The target is a RimJ/RimL family protein N-acetyltransferase from Actinomycetes, and the sequence shown may be one domain of it.

Target sequence: MPHSVHLTPLDADGIERLLAVAVAEATEWDVMPPVDGPPGWSPTRQDAFRRFYRQHHEVMYEVVADDRTVGMIRLTPSGHDGVVETGMWLGRSARGQGIGSGALRAVLRRAVESKWKTVVADTTPENAPAIAALVGCGAVVSQVGDRVVGTFVL

The binder is a nanobody, with residues numbered straight along the chain rather than by an antibody scheme. Starting design: QVQLQESGGGLVQAGGSLRLSCAASGSDYGFPKMGWYRQAPGKEREFVAGINWRGSTDYADSVKGRFTISRDNAKNTVYLQMNSLKPEDTAVYYCAVSTSWGSSGSLESSLFYQYWGQGTQVTVSS

Everything here is computed, not measured: the structures are predictions, and the effect of each change on binding is judged from those structures and how the model rates their interfaces.

## Round 1: p.Phe112Ser

Phe112 sits in CDR3, the longest of the binder's three variable loops. What happens if its large aromatic ring is replaced by the small, polar side chain of serine?

Result: p.Phe112Ser is predicted to weaken binding, so the starting design remains the running best. The binder's Phe112 lies against Glu85, Val120, Ala121, Asp122 and Val149 of the target. In the new model, Ser112 has no reliably placed contact. A likely reason is size: serine is too small and polar to replace the ring's apolar contact.

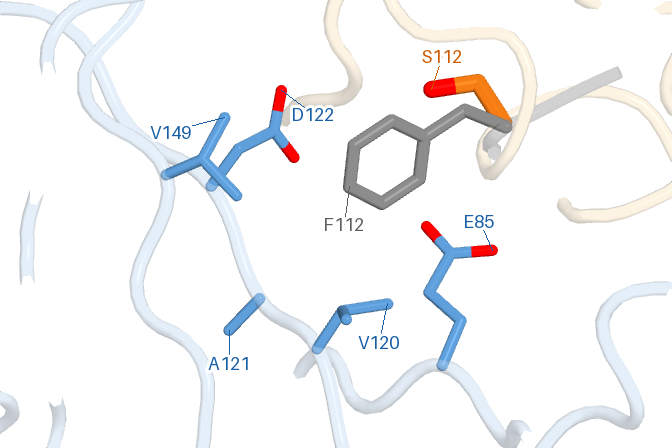
Close-up of p.Phe112Ser, with the old side chain in gray, the new one in orange and target residues Glu85, Val120, Ala121, Asp122 and Val149 in blue. Only one of the repeated predictions is pictured each time, with dashes for its possible hydrogen bonds; the text follows the consensus of the predictions, so the two can differ.

## Round 2: p.Ser103Arg

Ser103 is also in CDR3. Does a long, positively charged arginine do more here than a short serine?

Result: by the model, p.Ser103Arg leaves binding about where it was, and the running best is kept. Ser103 hydrogen-bonds to the target's Glu85, while Arg103 is not placed with any certainty. Arginine could in principle pair with an acidic residue, but the model shows no dependable pairing. The original hydrogen bond probably contributes little, since losing it costs nothing noticeable.

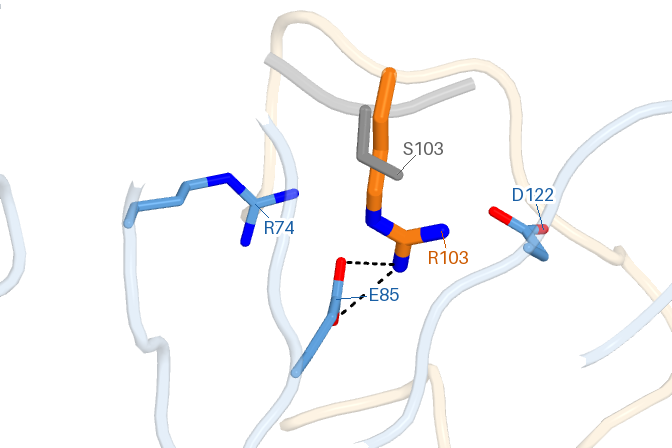
Close-up of p.Ser103Arg, with target residues Arg74, Glu85 and Asp122.

## Round 3: p.Tyr29Phe

Tyr29 lies in CDR1. Phenylalanine has the same ring without the hydroxyl group. Is that hydroxyl worth keeping?

Result: p.Tyr29Phe is a better predicted binder and becomes the running best. Tyr29 touches Pro33, Phe52 and Gln55 of the target and hydrogen-bonds to Gln55. Phe29 gives up both contacts with Gln55, keeps Pro33 and Phe52, and adds Arg51. The gain suggests that an apolar ring suits this spot and that the lost hydrogen bond was not essential.

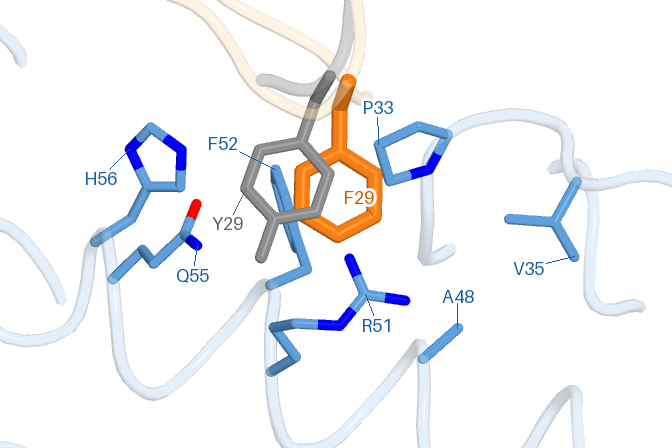
Close-up of p.Tyr29Phe, with target residues Pro33, Val35, Ala48, Arg51, Phe52, Gln55 and His56.

## Round 4: p.Phe29Trp

The same CDR1 position now carries phenylalanine. Tryptophan is larger, still aromatic, and has a ring nitrogen that can form a hydrogen bond. Is there room for it, and any use?

Result: the modelled interaction gets stronger with p.Phe29Trp, which is carried forward. Trp29 keeps Phe29's contacts with the target's Pro33, Arg51 and Phe52, reaches Ala48 as well, and hydrogen-bonds to Gln55. Elsewhere, the binder's Ser104 gains contact and a hydrogen bond with Asp122. The broader aromatic surface is a plausible source of the gain.

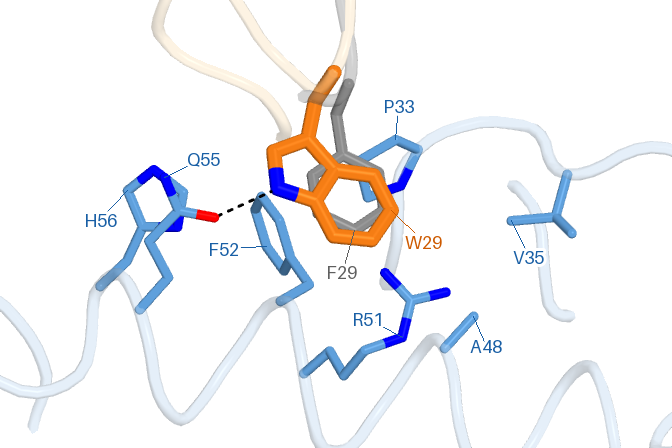
Close-up of p.Phe29Trp, with target residues Pro33, Val35, Ala48, Arg51, Phe52, Gln55 and His56.

## Round 5: p.Ser100Arg, p.Ser106Asp and p.Ser110Val

Three CDR3 serines change together: one to a positive charge, one to a negative charge, and one to a small apolar side chain. How does the loop respond?

Result: the triple change is expected to be a weaker binder than the running best, which stays in place. The new contacts look attractive on paper. Arg100 forms a salt bridge with the target's Glu85, and Asp106 forms one with Arg95. But the binder also shifts on the target. Residue 106 leaves Asp122 and Arg147 for the area around Met88 and Trp89, the backbone of residue 110 bonds to Asp122 instead of His80, and the binder's Glu108 loses Val144. New salt bridges evidently do not make up for the rest, though the three changes cannot be judged separately.

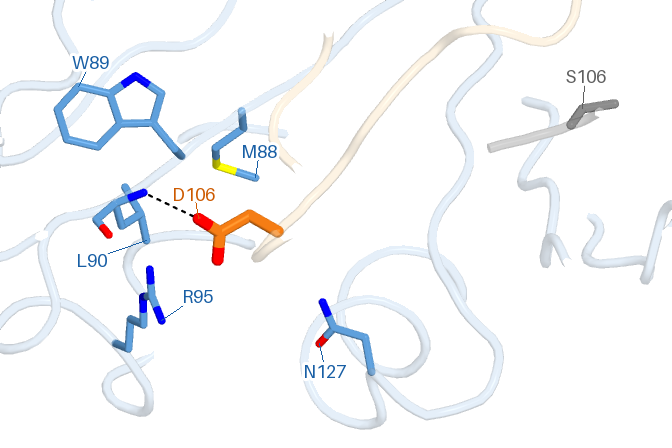
Close-up of p.Ser106Asp, with the old binder laid onto the new pose and target residues Met88, Trp89, Leu90, Arg95 and Asn127.

## Round 6: p.Ser106Gly, p.Glu108Arg and p.Ser110Tyr

CDR3 again takes three changes at once. Position 106 loses its side chain, 108 switches from negative to positive, and 110 gains an aromatic ring. Do they work as a set?

Result: together they are predicted to strengthen binding, and all three are carried forward. Gly106 keeps the backbone hydrogen bond to the target's Asp122 but loses the side-chain contacts with Asp122 and Arg147. Arg108 gives up Glu108's hydrogen bond to the backbone of Gly145, yet rests against both Val144 and Gly145. Tyr110 keeps the backbone bond to His80 and adds contact with that residue, while the binder's Gln114 gains a hydrogen bond to Glu85. The added ring at 110 may help, but this round cannot assign the credit.

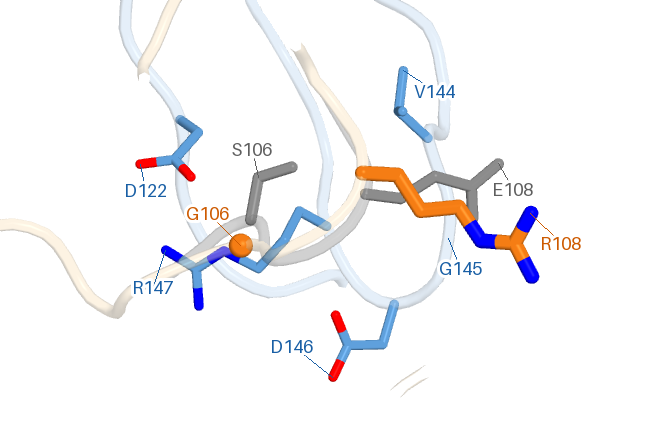
Close-up of p.Ser106Gly and p.Glu108Arg, with target residues Asp122, Val144, Gly145, Asp146 and Arg147.

## Round 7: p.Trp29Phe

Position 29 in CDR1 goes back to phenylalanine, now with the altered CDR3 alongside. Does tryptophan still matter in this setting?

Result: p.Trp29Phe is less likely to bind, by the model, and Trp29 stays. Phe29 still touches the target's Pro33, Arg51 and Phe52, but Ala48 and the hydrogen bond to Gln55 are gone. A new backbone hydrogen bond from the binder's Gly105 to Asp122 does not make up the difference. The smaller ring probably covers too little of the target here.

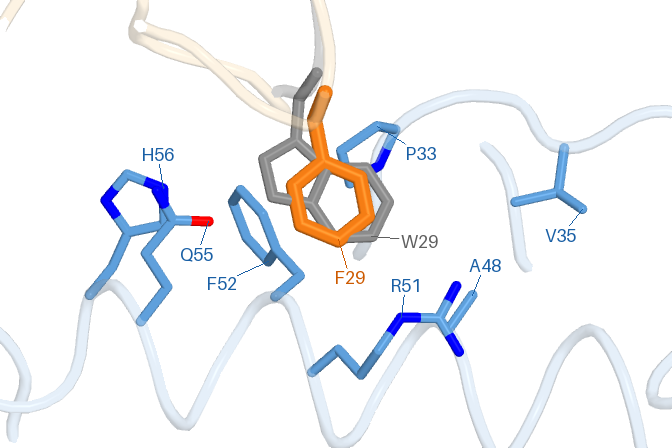
Close-up of p.Trp29Phe, with target residues Pro33, Val35, Ala48, Arg51, Phe52, Gln55 and His56.

## Round 8: p.Phe112Tyr

Tyrosine is phenylalanine plus one hydroxyl group. Can position 112 in CDR3 accept that small addition?

Result: p.Phe112Tyr is a far poorer predicted binder, and the running best is unchanged. Tyr112 still meets Glu85 and Asp122 of the target but loses Val120, Ala121 and Val149. Hydrogen bonds from the binder's Ser100 and Gln114 to Glu85 disappear too, as does Trp116's contact with His80. The added polar group is probably a poor match for the apolar residues that Phe112 covers.

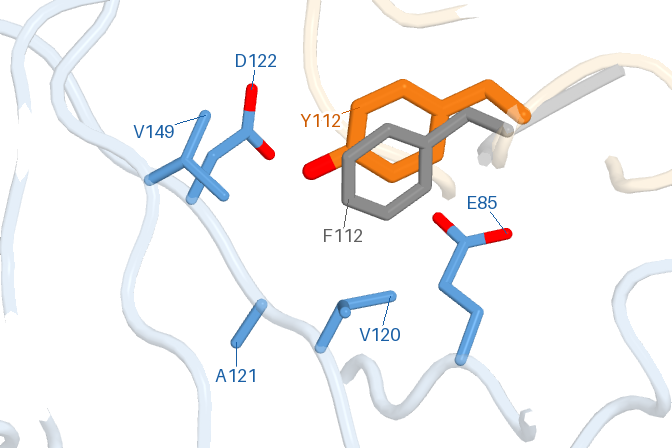
Close-up of p.Phe112Tyr, with target residues Glu85, Val120, Ala121, Asp122 and Val149.

## Round 9: p.Asp28Ser, p.Gly106Glu and p.Leu111Gln

Here CDR1 loses a negative charge at 28, while CDR3 gains one at 106 and swaps an apolar side chain for a polar one at 111. What is the net effect?

Result: the modelled interaction becomes much weaker, and none of the three is kept. Residue 28 sits only loosely near the target's Gln55 before and after. Glu106 keeps the backbone bond to Asp122 and gains contact with Asp122, Val144, Arg147 and Val149. Gln111 has only a loose hold on His80 and Val120, which Leu111 touches firmly, and the binder's Gln114 loses its bond to Glu85. A negative side chain beside the acidic Asp122 is one possible problem, but the changes are not separated.

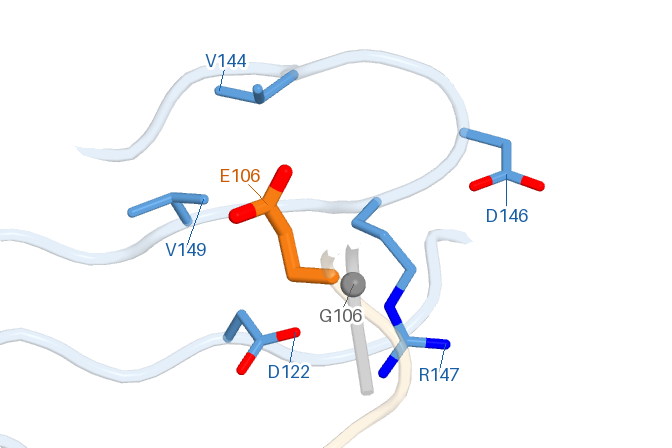
Close-up of p.Gly106Glu, with target residues Asp122, Val144, Asp146, Arg147 and Val149.

## Round 10: p.Phe112Val

Valine is apolar, like phenylalanine, but much smaller and not aromatic. Is being apolar enough at position 112?

Result: p.Phe112Val is predicted to weaken binding severely, so Phe112 remains. Of the five target residues that Phe112 touches, only Asp122 is still near Val112, and only loosely. The binder's Ser104 gains a hydrogen bond to the backbone of Asp122, while Gln114 loses its own to Glu85. Valine is apparently too small to fill the space of the ring.

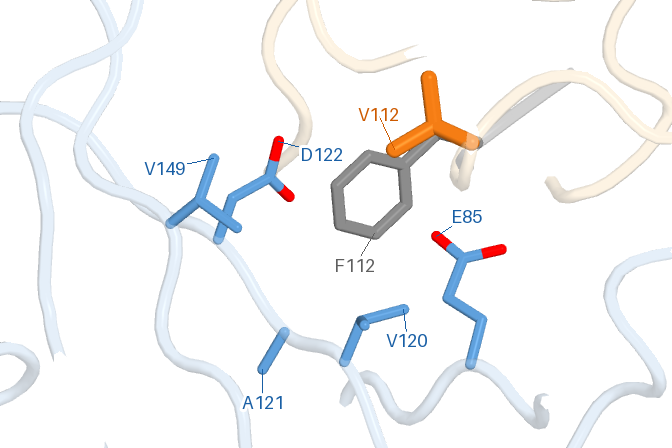
Close-up of p.Phe112Val, with target residues Glu85, Val120, Ala121, Asp122 and Val149.

## Round 11: p.Gly106Leu

Gly106 offers the target no side chain. Would a bulky apolar one in this part of CDR3 be useful?

Result: with p.Gly106Leu the design is expected to be a far weaker binder, and glycine is retained. Leu106 does touch the target's Asp122, Val144 and Arg147, but the backbone hydrogen bond to Asp122 is lost, along with the binder's Gln114 bond to Glu85. An apolar side chain is probably a poor partner for the charged Asp122 and Arg147.

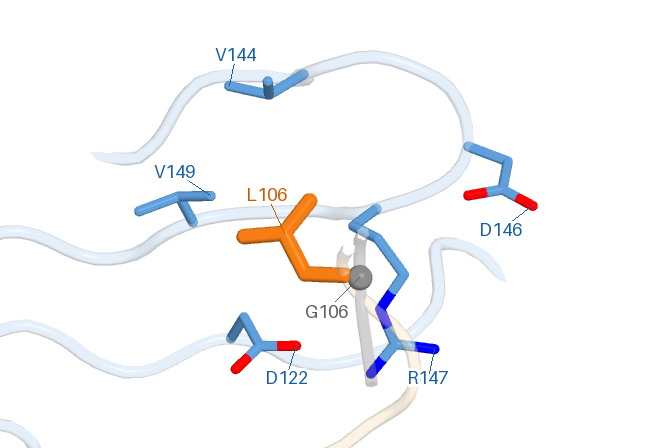
Close-up of p.Gly106Leu, with target residues Asp122, Val144, Asp146, Arg147 and Val149.

## Round 12: p.Asp58Asn

Asp58 is in CDR2. Asparagine is similar in size but carries no charge. Does the charge count for anything?

Result: no real difference is predicted, and the running best keeps Asp58. The aspartate is only loosely near the target's Gly145, and Asn58 has no lasting contact with the target at all. The binder's Gly105 gains a backbone hydrogen bond to Asp122, with no visible benefit. With so little contact at stake, a neutral outcome is unsurprising.

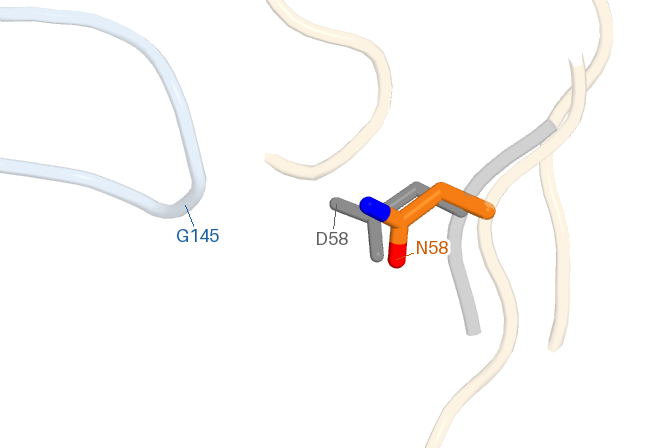
Close-up of p.Asp58Asn, with target residue Gly145.

## Round 13: p.Ser100Lys, p.Gly105Glu and p.Phe112Arg

Three charged side chains enter CDR3 together: positive at 100 and 112, negative at 105. Can they find partners on the target?

Result: this combination is a far poorer predicted binder, and it is set aside. None of the three new side chains is placed reliably. Ser100's hydrogen bond to the target's Glu85 is lost, as are all of Phe112's contacts. Replacing the apolar ring with a charged chain is a plausible cause, though the round does not isolate it.

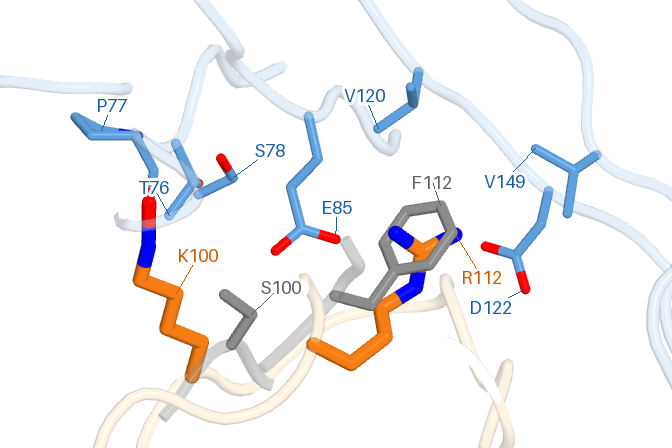
Close-up of p.Phe112Arg and p.Ser100Lys, with target residues Thr76, Pro77, Ser78, Glu85, Val120, Asp122 and Val149.

## Round 14: p.Ser109Met, p.Phe112Trp and p.Gln114Ser

CDR3 now gets a longer apolar side chain at 109, a larger aromatic ring at 112, and a shorter polar residue at 114. Does the extra bulk pay off?

Result: the set is less likely to bind, by the model, and the running best stands. Trp112 keeps the target's Glu85, Val120, Ala121 and Asp122 but not Val149, which Met109 now touches. Ser114 hydrogen-bonds to the backbone of Ser78, in place of Gln114's contact with Ser78 and bond to Glu85. The binder's Ser100 also loses its bond to Glu85, and Trp116 loses His80. Tryptophan may be too large for this site, but its effect is mixed with the other two.

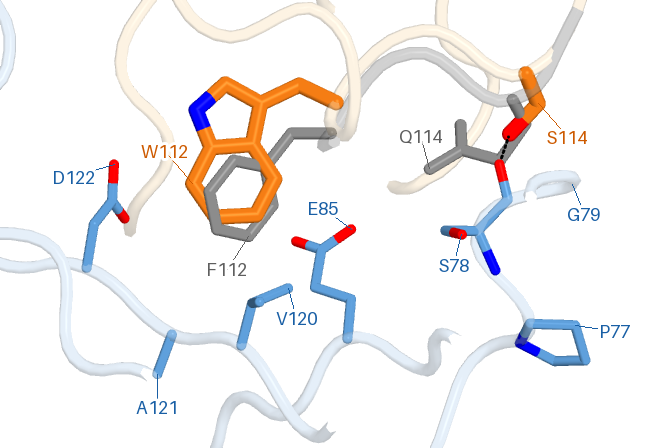
Close-up of p.Phe112Trp and p.Gln114Ser, with target residues Pro77, Ser78, Gly79, Glu85, Val120, Ala121 and Asp122.

## Round 15: p.Gly106Asp

Position 106 is tested alone with a short, negatively charged side chain. Does it suit the neighbourhood?

Result: p.Gly106Asp is predicted to weaken binding, and Gly106 is kept. Asp106 retains the backbone hydrogen bond to the target's Asp122 and adds contact with Asp122 and Arg147. It also puts two negative charges close together, its own and that of Asp122. That repulsion probably outweighs the added contact.

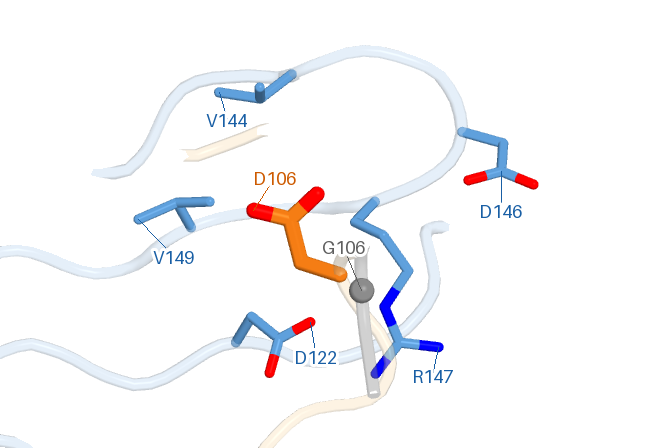
Close-up of p.Gly106Asp, with target residues Asp122, Val144, Asp146, Arg147 and Val149.

## Round 16: p.Asp28Ser, p.Arg108Leu and p.Leu111Ile

Two charges are removed, at 28 in CDR1 and 108 in CDR3, and leucine 111 becomes its close relative isoleucine. Are these gentle swaps?

Result: the triple change is expected to bind much more weakly, and the running best does not move. Leu108 touches the same target residues as Arg108, Val144 and Gly145. Ile111 keeps His80 but trades Val120 for Val83. Around them, the binder's Phe112 loses Ala121, Gln114 its bond to Glu85, and Trp116 its contact with His80. These scattered losses fit the outcome, but the contacts do not show which change is responsible.

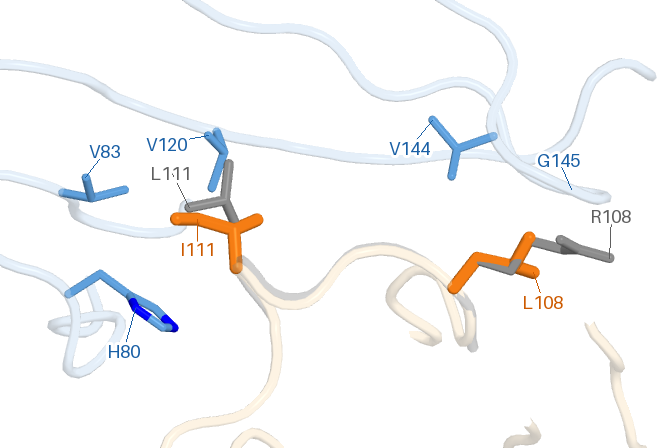
Close-up of p.Leu111Ile and p.Arg108Leu, with target residues His80, Val83, Val120, Val144 and Gly145.

## Round 17: p.Gly106Gln

Glutamine at position 106 is polar but uncharged, and longer than aspartate. How does it compare with no side chain at all?

Result: p.Gly106Gln is a better predicted binder and becomes the running best. The backbone hydrogen bond to the target's Asp122 is replaced by one from the side chain of Gln106, which also touches Asp122 and Val144. The binder's Gln114 loses its bond to Glu85, evidently a tolerable cost. A neutral polar side chain can bond to Asp122 without bringing a second negative charge.

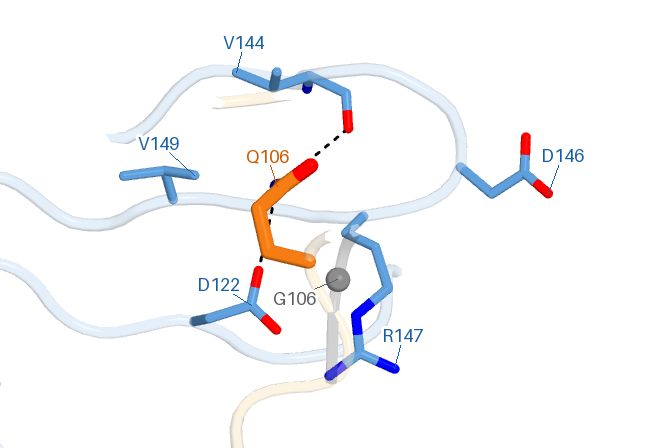
Close-up of p.Gly106Gln, with target residues Asp122, Val144, Asp146, Arg147 and Val149.

## Round 18: p.Gln106Val

Valine takes away the polar group at 106 and leaves a compact apolar side chain. Is contact alone sufficient?

Result: the modelled interaction gets weaker with p.Gln106Val, so Gln106 stays. Val106 touches the target's Asp122, Arg147 and Val149, but it cannot replace the side-chain hydrogen bond to Asp122. Losing that polar match is the likeliest explanation.

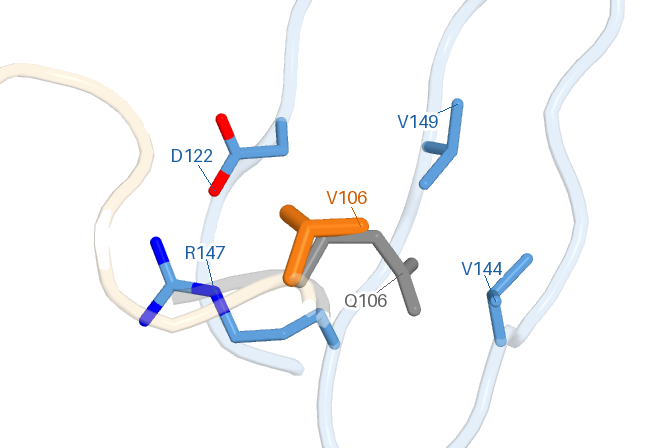
Close-up of p.Gln106Val, with target residues Asp122, Val144, Arg147 and Val149.

## The best design

The best design overall is the one from round 17, predicted to bind far more strongly than the start. It differs by p.Tyr29Trp, p.Ser106Gln, p.Glu108Arg and p.Ser110Tyr. Final sequence: QVQLQESGGGLVQAGGSLRLSCAASGSDWGFPKMGWYRQAPGKEREFVAGINWRGSTDYADSVKGRFTISRDNAKNTVYLQMNSLKPEDTAVYYCAVSTSWGSSGQLRSYLFYQYWGQGTQVTVSS

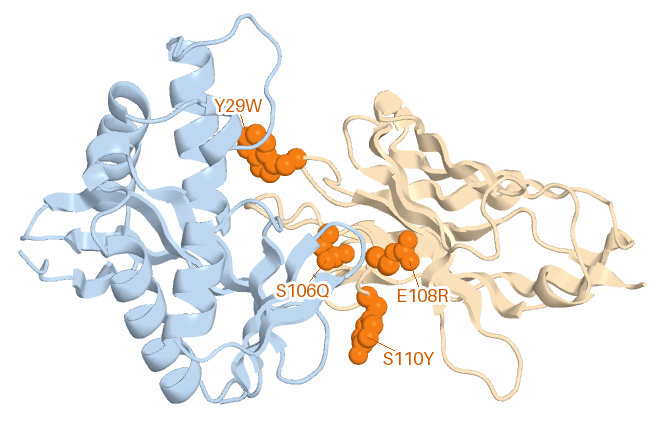
The whole final complex, with the target in pale blue, the binder in pale orange and the side chains that differ from the start as orange spheres.

## What this target wants from a binder

The predictions favor a large aromatic side chain at binder position 29, against the target's Pro33, Ala48, Arg51 and Phe52. Tryptophan is preferred to phenylalanine in two separate rounds, and phenylalanine to tyrosine.

At position 112 they favor phenylalanine, facing Val120, Ala121 and Val149 between the acidic Glu85 and Asp122. Serine, valine and tyrosine each do worse alone. Arginine and tryptophan appear only in weaker combinations, so the case against them is less certain.

Position 106, beside Asp122, favors a neutral polar side chain that can hydrogen-bond. Glutamine is preferred to glycine and valine, while leucine and aspartate both fall below glycine. Glutamate fails only in company.

Arg108 and Tyr110 arrive together in a stronger design, so their separate worth is unknown. Leu111 is best left alone for now, since both replacements sit in much weaker combinations. Positions 58 and 103 look tolerant of the single changes tried.

What to avoid, by these predictions, is shrinking the ring at 29 or 112, placing a negative charge near Asp122, or trusting a new salt bridge or extra contact to guarantee a gain.